Interviewer: The target is ribosome-associated protein Y (PSrp-1) from Bacteroidota: MKITVQAMGLTPHQPLEEYLDKKLNKLDTFYDKILECQVFLKVENTSEKENKTTEIILAVPGDDIVVKKTCATFEEAIDKCYDIAKKLLIKKKEKN

The starting antibody Fv is: VH: QVQLVQSGAEVKKPGASVKVSCKGSGYTLTAYRIHWVRQAPGQRLEWIGEINPYNGETKYNQKFKGRVTLTVDISASTAYMELSSLRSEDTAVYYCARPLSLSVTGLGIWGQGTLVTVSS VL: DVVMTQSPLSLPVTPGEPASISCRSSQSVLSRLGINFLNWYLQKPGQSPQLLIYGASNRASGVPDRFSGSGSGTDFTLKISRVEAEDVGVYYCMQDLQSPYTFGQGTKVEIK

Predicted complex (target, then binder):
Amino acid sequence: MKITVQAMGLTPHQPLEEYLDKKLNKLDTFYDKILECQVFLKVENTSEKENKTTEIILAVPGDDIVVKKTCATFEEAIDKCYDIAKKLLIKKKEKN
Amino acid sequence: QVQLVQSGAEVKKPGASVKVSCKGSGYTLTAYRIHWVRQAPGQRLEWIGEINPYNGETKYNQKFKGRVTLTVDISASTAYMELSSLRSEDTAVYYCARPLSLSVTGLGIWGQGTLVTVSS
Amino acid sequence: DVVMTQSPLSLPVTPGEPASISCRSSQSVLSRLGINFLNWYLQKPGQSPQLLIYGASNRASGVPDRFSGSGSGTDFTLKISRVEAEDVGVYYCMQDLQSPYTFGQGTKVEIK
Repeated sequence: MKITVQAMGLTPHQPLEEYLDKKLNKLDTFYDKILECQVFLKVENTSEKENKTTEIILAVPGDDIVVKKTCATFEEAIDKCYDIAKKLLIKKKEKN
Repeated sequence: QVQLVQSGAEVKKPGASVKVSCKGSGYTLTAYRIHWVRQAPGQRLEWIGEINPYNGETKYNQKFKGRVTLTVDISASTAYMELSSLRSEDTAVYYCARPLSLSVTGLGIWGQGTLVTVSS
Repeated sequence: DVVMTQSPLSLPVTPGEPASISCRSSQSVLSRLGINFLNWYLQKPGQSPQLLIYGASNRASGVPDRFSGSGSGTDFTLKISRVEAEDVGVYYCMQDLQSPYTFGQGTKVEIK
């Protein structure tokens, strides 16, 4: 699985990149036909406390999987995106 | 500072095996895939394979099928490449490399290289 | 395997002149999500390769802005707007979309 990460409004520190990579490698275990994974990390321009957005795009056979969450931390947003992506990948494997 | 430091030069006979080490420092080894690339004298760079140190998953250039094994010792922060059934054409400098970050997709950090000489 | 073909293979230049190196792939290296998995490396004499350009057009950190990459799909170009003496070495393009990842033949840049 090819992984690309784009960060807007931040430079991800090493612990955040390690956390993200760990989660993405786990997704690869649920469906063996993920072609590419693209991740966007963005700090939203808002006064809201929950302003850390993670978007994960998984290129798979058929329609791509797109999950986007905004939370108080990137780790929380990554976790919520992971949980949804996992469910969708399992469903896609079962349809194959 | 992030570094990849490789083991020293090796001289081998045809038919033998060689195991090159690549010690990572300044980062958590499991965070990034380790690639192996070689360069025979006067020749282009040639990708050998990659290993994901997190889960042990490997991809190999099929040119080396059955002769190359990539492994990781997480506790030693070290990746290994073993090449068996050596031939004279396996004489090359062997590099380990990793991406600089997840946002920089090319190989941004390289070991110093390990010369492996196979002489008949 | 994706074959990467560079042109020219030898490029003698005078310092201060521009240089241009072409790289063609036998198959598209543009991914489904729109990323060109095309990298450029410089290998100076006696050194490990160093990353110059990733994703066809992005300069790696610390690479001077006289280096630029362009192209998409199968045709790519590395440009050096003004060659300096420290730019001598062999330039390689590399695709990392399809296993096995493959390099071009190299373009040797020399000062005349």

Designer: All structures and binding effects here are computed, not measured.

Interviewer: Numbering each chain sequentially, take VL R to F at position 32. The arginine touches target A59, hydrogen-bonds to the V60 and G62 backbone, and forms a salt bridge with D64. Does the mutation help, hurt or do neither?

Designer: It hurts predicted binding badly, and no reliable binding pose emerges. Phenylalanine has neither a charge nor side-chain hydrogen-bond donors, which this target loop probably needs.

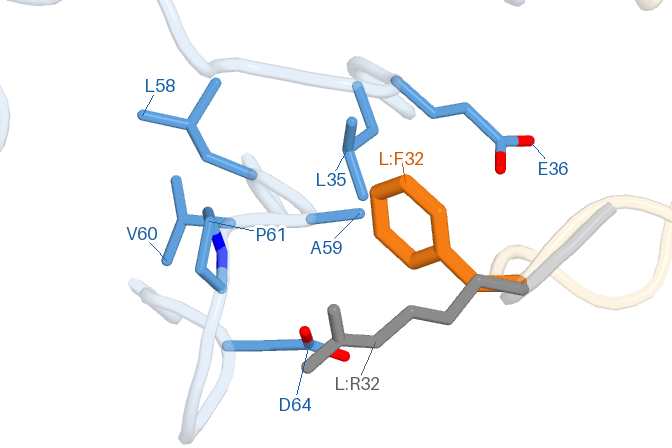
VL R to F at position 32, overlaid on the template pose, with the old side chain gray, the new one orange and target residues, including A59, V60 and D64, blue. These views use one predicted model apiece and draw its polar contacts as dashes; some don't hold up in repeat predictions, and the text doesn't count them.

Interviewer: Is VL R to I at position 32, replacing that same arginine, likely to hurt the interaction?

Designer: Yes, severely, in the prediction, and the pose is again uncertain. A smaller hydrophobic residue also fares poorly, suggesting that lost polar contacts matter more than ring bulk.

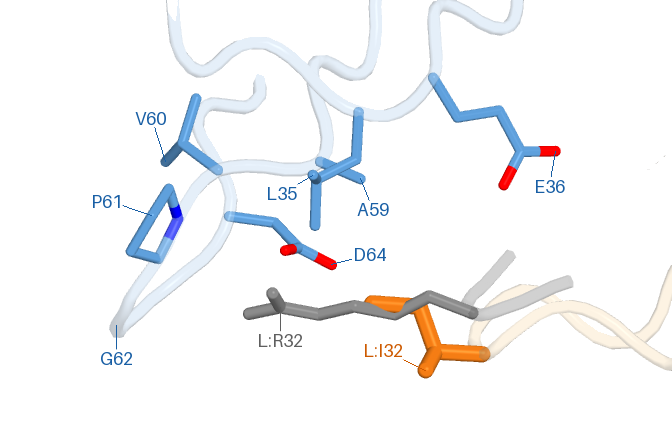
VL R to I at position 32, overlaid on the template pose near target V60, G62 and D64.

Interviewer: VL F37 rests against target K2 and T4. With F to Q at position 37, would the antibody lose grip?

Designer: Yes, its modelled grip loosens greatly, with no dependable pose. Flexible, polar glutamine probably cannot replace the flat surface the ring offers those side chains.

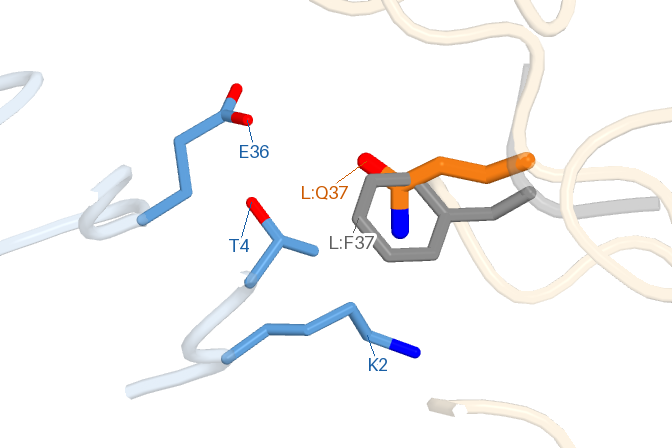
VL F to Q at position 37, near target K2, T4 and E36.

Interviewer: VH L102 nestles against target V5, E17 and D21, while its backbone hydrogen-bonds to E17 and the V5 backbone. Would L to R at position 102 compromise the hold?

Designer: Yes, the predicted hold is far weaker, and the new contacts are unresolved. Despite the nearby acids, this spot may need compact hydrophobic packing more than a positive charge.

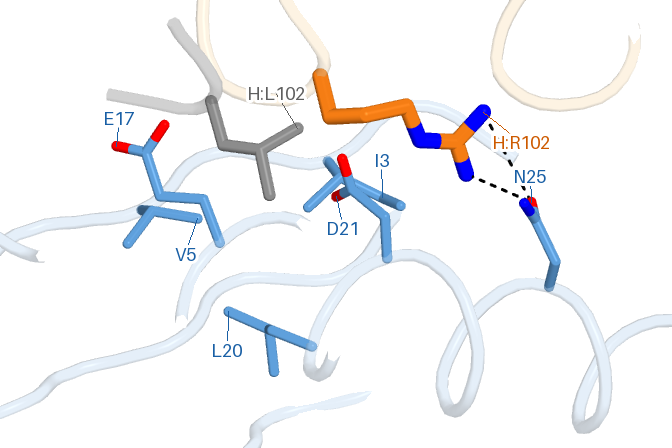
VH L to R at position 102, among target V5, E17, L20 and D21.

Interviewer: And replacing that leucine by VH L to H at position 102: stronger or weaker?

Designer: Much weaker, by prediction, with no convincing placement. Histidine is shorter than arginine, but its polar, rigid ring probably also fits the leucine's niche poorly.

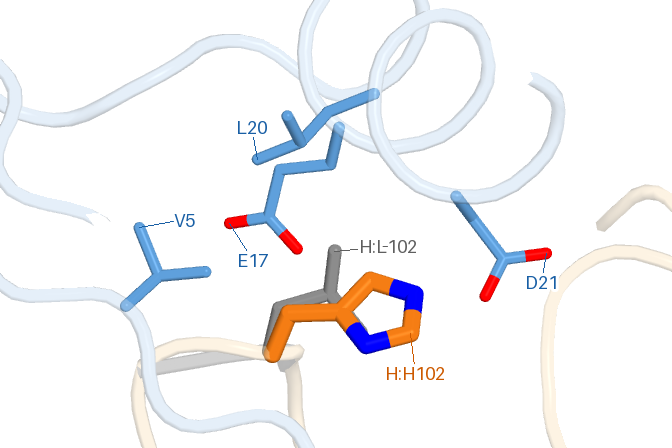
VH L to H at position 102, among target V5, E17, L20 and D21.

Interviewer: VL L38 makes no lasting contact with the target. How do you rate L to F at position 38?

Designer: It helps predicted binding, and this mutant becomes the template. Phenylalanine makes no lasting contact either, so contacts don't explain the gain. It might support the shape of CDR-L1.

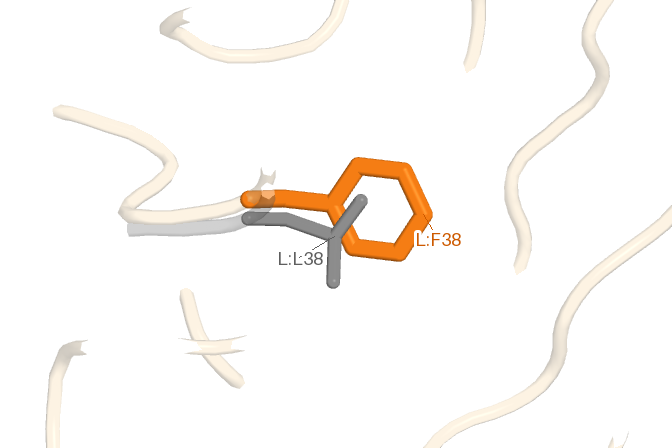
VL L to F at position 38, with no target residue close enough to show.

Interviewer: VH Y54 lies against target K22 and N25, and VL S31 hydrogen-bonds to target E36. Is VH Y to H at position 54, with VL S to F at position 31, likely to hurt?

Designer: Yes, predicted binding drops sharply, leaving no trustworthy pose. Phenylalanine removes a hydroxyl and histidine offers less packing surface, but either mutation could be responsible.

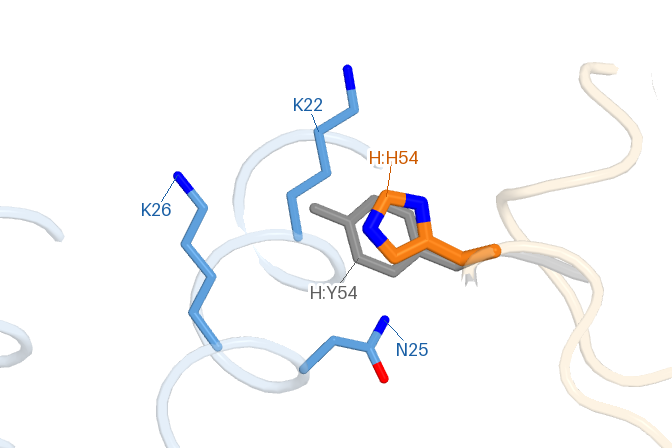
VH Y to H at position 54, overlaid on the template pose near target K22, N25 and K26.

Interviewer: VH S101 only grazes target E17. Would S to Q at position 101 loosen the grip?

Designer: Yes, the computed grip is far looser. Glutamine likewise just brushes E17, so the contacts leave this unexplained. Perhaps CDR-H3 needs a small residue here to keep its shape.

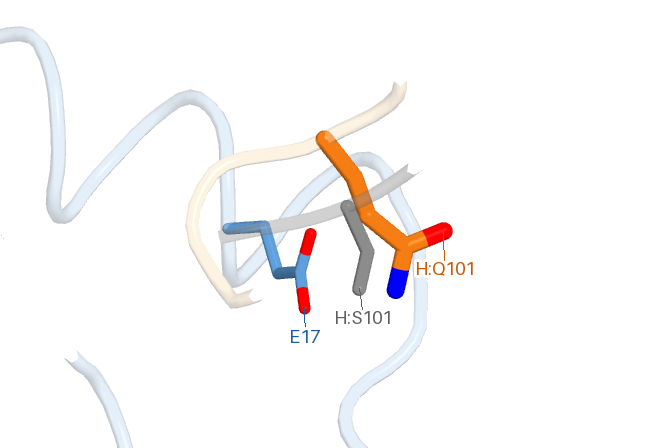
VH S to Q at position 101, beside target E17.

Interviewer: VH N55 has no persistent target contact, while VL R32 engages target V60, G62 and D64. Would VH N to S at position 55, plus VL R to K at position 32, compromise the hold?

Designer: Yes, the modelled hold weakens. Lysine keeps the hydrogen bonds and salt bridge, and touches target A59. However, VH N52 loses its hydrogen bond to target N25, VH Y54 its packing there, and VL I35 its packing against target T4. The interface may shift, though neither mutation can be singled out.

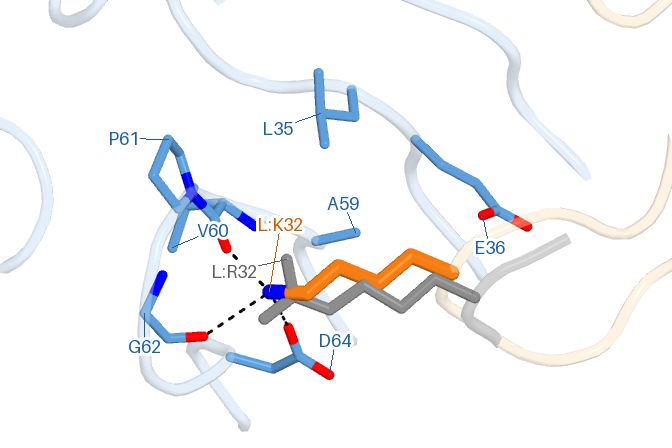
VL R to K at position 32, near target A59, V60, G62 and D64.

Interviewer: VH T105 skims target I3 and T4. VL L33 sits against target E36, Q38, I57 and A59, with a backbone hydrogen bond to E36. Is binding stronger or weaker with VH T to F at position 105 and VL L to K at position 33?

Designer: Far weaker, as predicted, and without a settled pose. Lysine may bury a charge against hydrophobic residues, or phenylalanine may crowd the target strand.

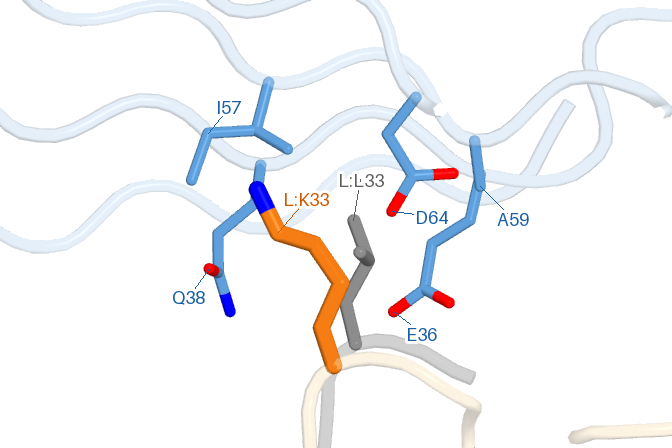
VL L to K at position 33, overlaid on the template pose near target E36, Q38, I57 and A59.

Interviewer: Rate VH L to Y at position 102 together with VL R to T at position 32. The leucine contacts target V5, E17 and D21, and the arginine target V60, G62 and D64.

Designer: The pair hurts greatly in the prediction, and no clear pose remains. Tyrosine may be too bulky, and uncharged threonine too short to reach the loop. Their effects can't be separated.

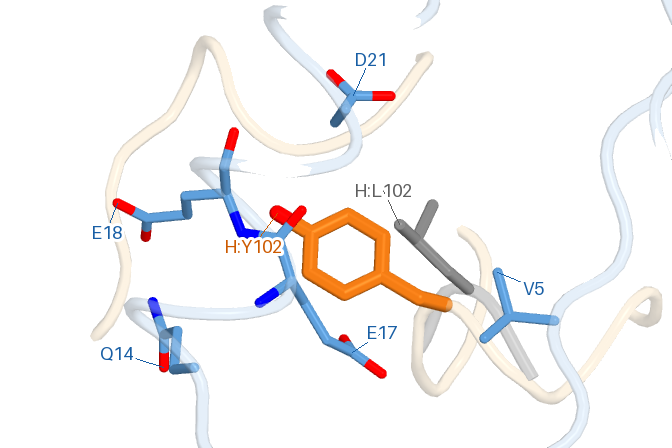
VH L to Y at position 102, overlaid on the template pose near target V5, E17 and D21.

Interviewer: VH N52 hydrogen-bonds to target N25, and VL S31 to target E36. Is VH N to L at position 52, with VL S to K at position 31, likely to hurt?

Designer: Yes, expected binding falls steeply, and the mutant can't be placed reliably. Leucine cannot make asparagine's hydrogen bond, and lysine may be too long for serine's spot. This pair alone doesn't show which matters.

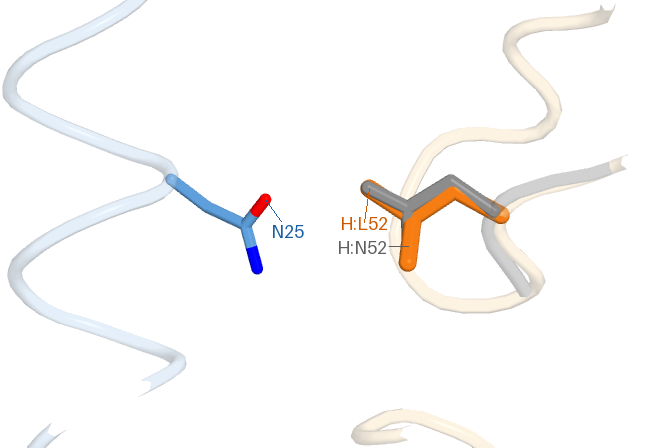
VH N to L at position 52, overlaid on the template pose beside target N25.

Interviewer: VH T28 hydrogen-bonds to target E18, and VH Y32 to target E17. With T to S at position 28 and Y to F at position 32, would the antibody lose grip?

Designer: No, its predicted grip tightens, and both mutations join the template. VH S28 makes a backbone hydrogen bond to target E18, and VH F32 one to target D21, although VH Y54 loses its packing against target N25. CDR-H1 may sit better along the helix, but the credit belongs to the pair.

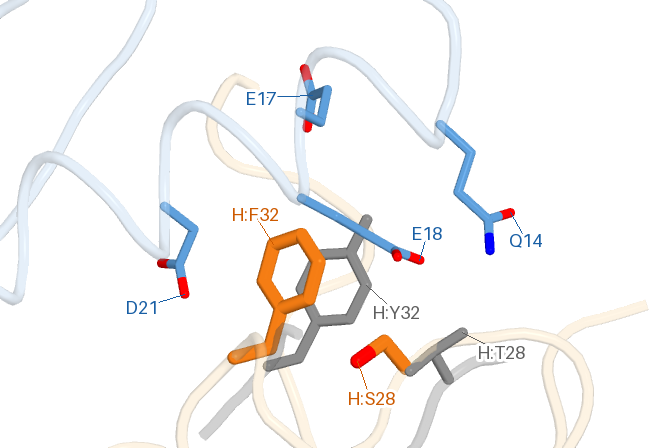
VH T to S at position 28 and Y to F at position 32, near target Q14, E17, E18 and D21.

Interviewer: Would VH N to L at position 52 alone, replacing the asparagine bonded to target N25, compromise the hold?

Designer: Unlikely; the computed hold tightens, making this the template. Leucine now lies against target N25. VH T30 gains a hydrogen bond to target K22, while VH A31 and F32 gain packing against target K22 and E17 respectively. A closer fit to the helix probably outweighs the lost bond. That points to the lysine at VL position 31 as the earlier problem, though the template has changed since.

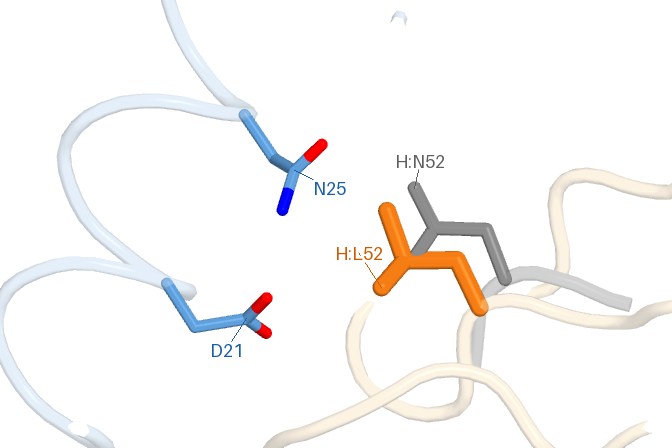
VH N to L at position 52, near target D21 and N25.

Interviewer: VH R33 hydrogen-bonds to target N25. With R to P at position 33, is binding stronger or weaker?

Designer: Weaker, in the prediction. Proline makes no stable target contact. VH Y54 gains a hydrogen bond to the target N25 backbone, but VH T30 loses its bond to target K22, and VL D96 its salt bridge with target K2. Losing arginine's donors and constraining the backbone may both contribute.

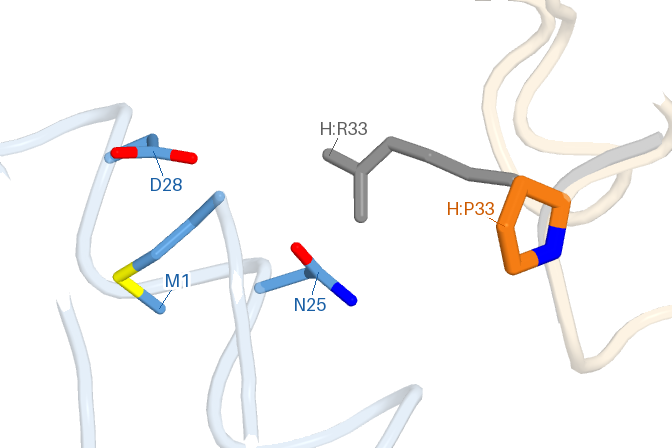
VH R to P at position 33, near target M1, N25 and D28.

Interviewer: Which design is best overall?

Designer: The one carrying VL L to F at position 38, and VH T to S at position 28, Y to F at position 32 and N to L at position 52. Its predicted binding is far better than the starting antibody's, and its interface is modelled with confidence.

Its sequence is: VH: QVQLVQSGAEVKKPGASVKVSCKGSGYSLTAFRIHWVRQAPGQRLEWIGEILPYNGETKYNQKFKGRVTLTVDISASTAYMELSSLRSEDTAVYYCARPLSLSVTGLGIWGQGTLVTVSS VL: DVVMTQSPLSLPVTPGEPASISCRSSQSVLSRLGINFFNWYLQKPGQSPQLLIYGASNRASGVPDRFSGSGSGTDFTLKISRVEAEDVGVYYCMQDLQSPYTFGQGTKVEIK

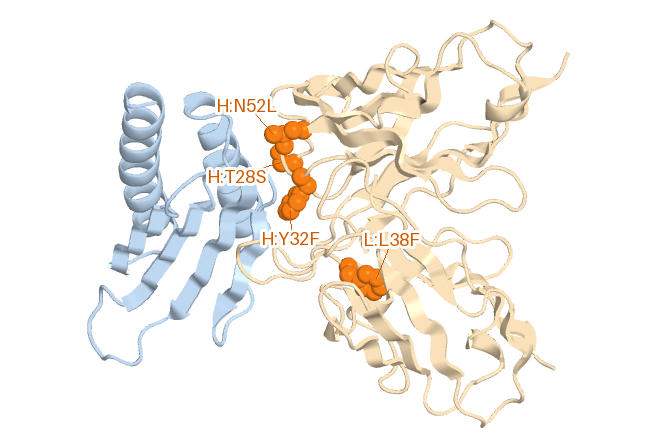
The final complex, with the target pale blue, the antibody pale orange and side chains that differ from the start as orange spheres.

Interviewer: What does this target want from a binder?

Designer: The predictions favor arginine at VL position 32, serving target D64 and the neighbouring loop backbone. Along the target strands, they favor small, polar VL S31 beside E36, hydrophobic VL L33 against I57 and A59, aromatic VL F37 over K2 and T4, and acidic VL D96 paired with K2. Leucine suits VH position 102, between target V5 and the helix.

Along that helix, they favor VH S28 and F32 together, with VH L52 packing against target N25 and VH R33 hydrogen-bonding to it. Phenylalanine at VL position 38 and serine at VH position 101 are preferred despite little or no target contact.

They argue against hydrophobic replacements for VL R32, charged or ring-shaped replacements for VH L102, glutamine at VL position 37 or VH position 101, and proline at VH position 33. Large residues at VL position 31 and a charge at VL position 33 also look risky, though that evidence comes only from paired mutations.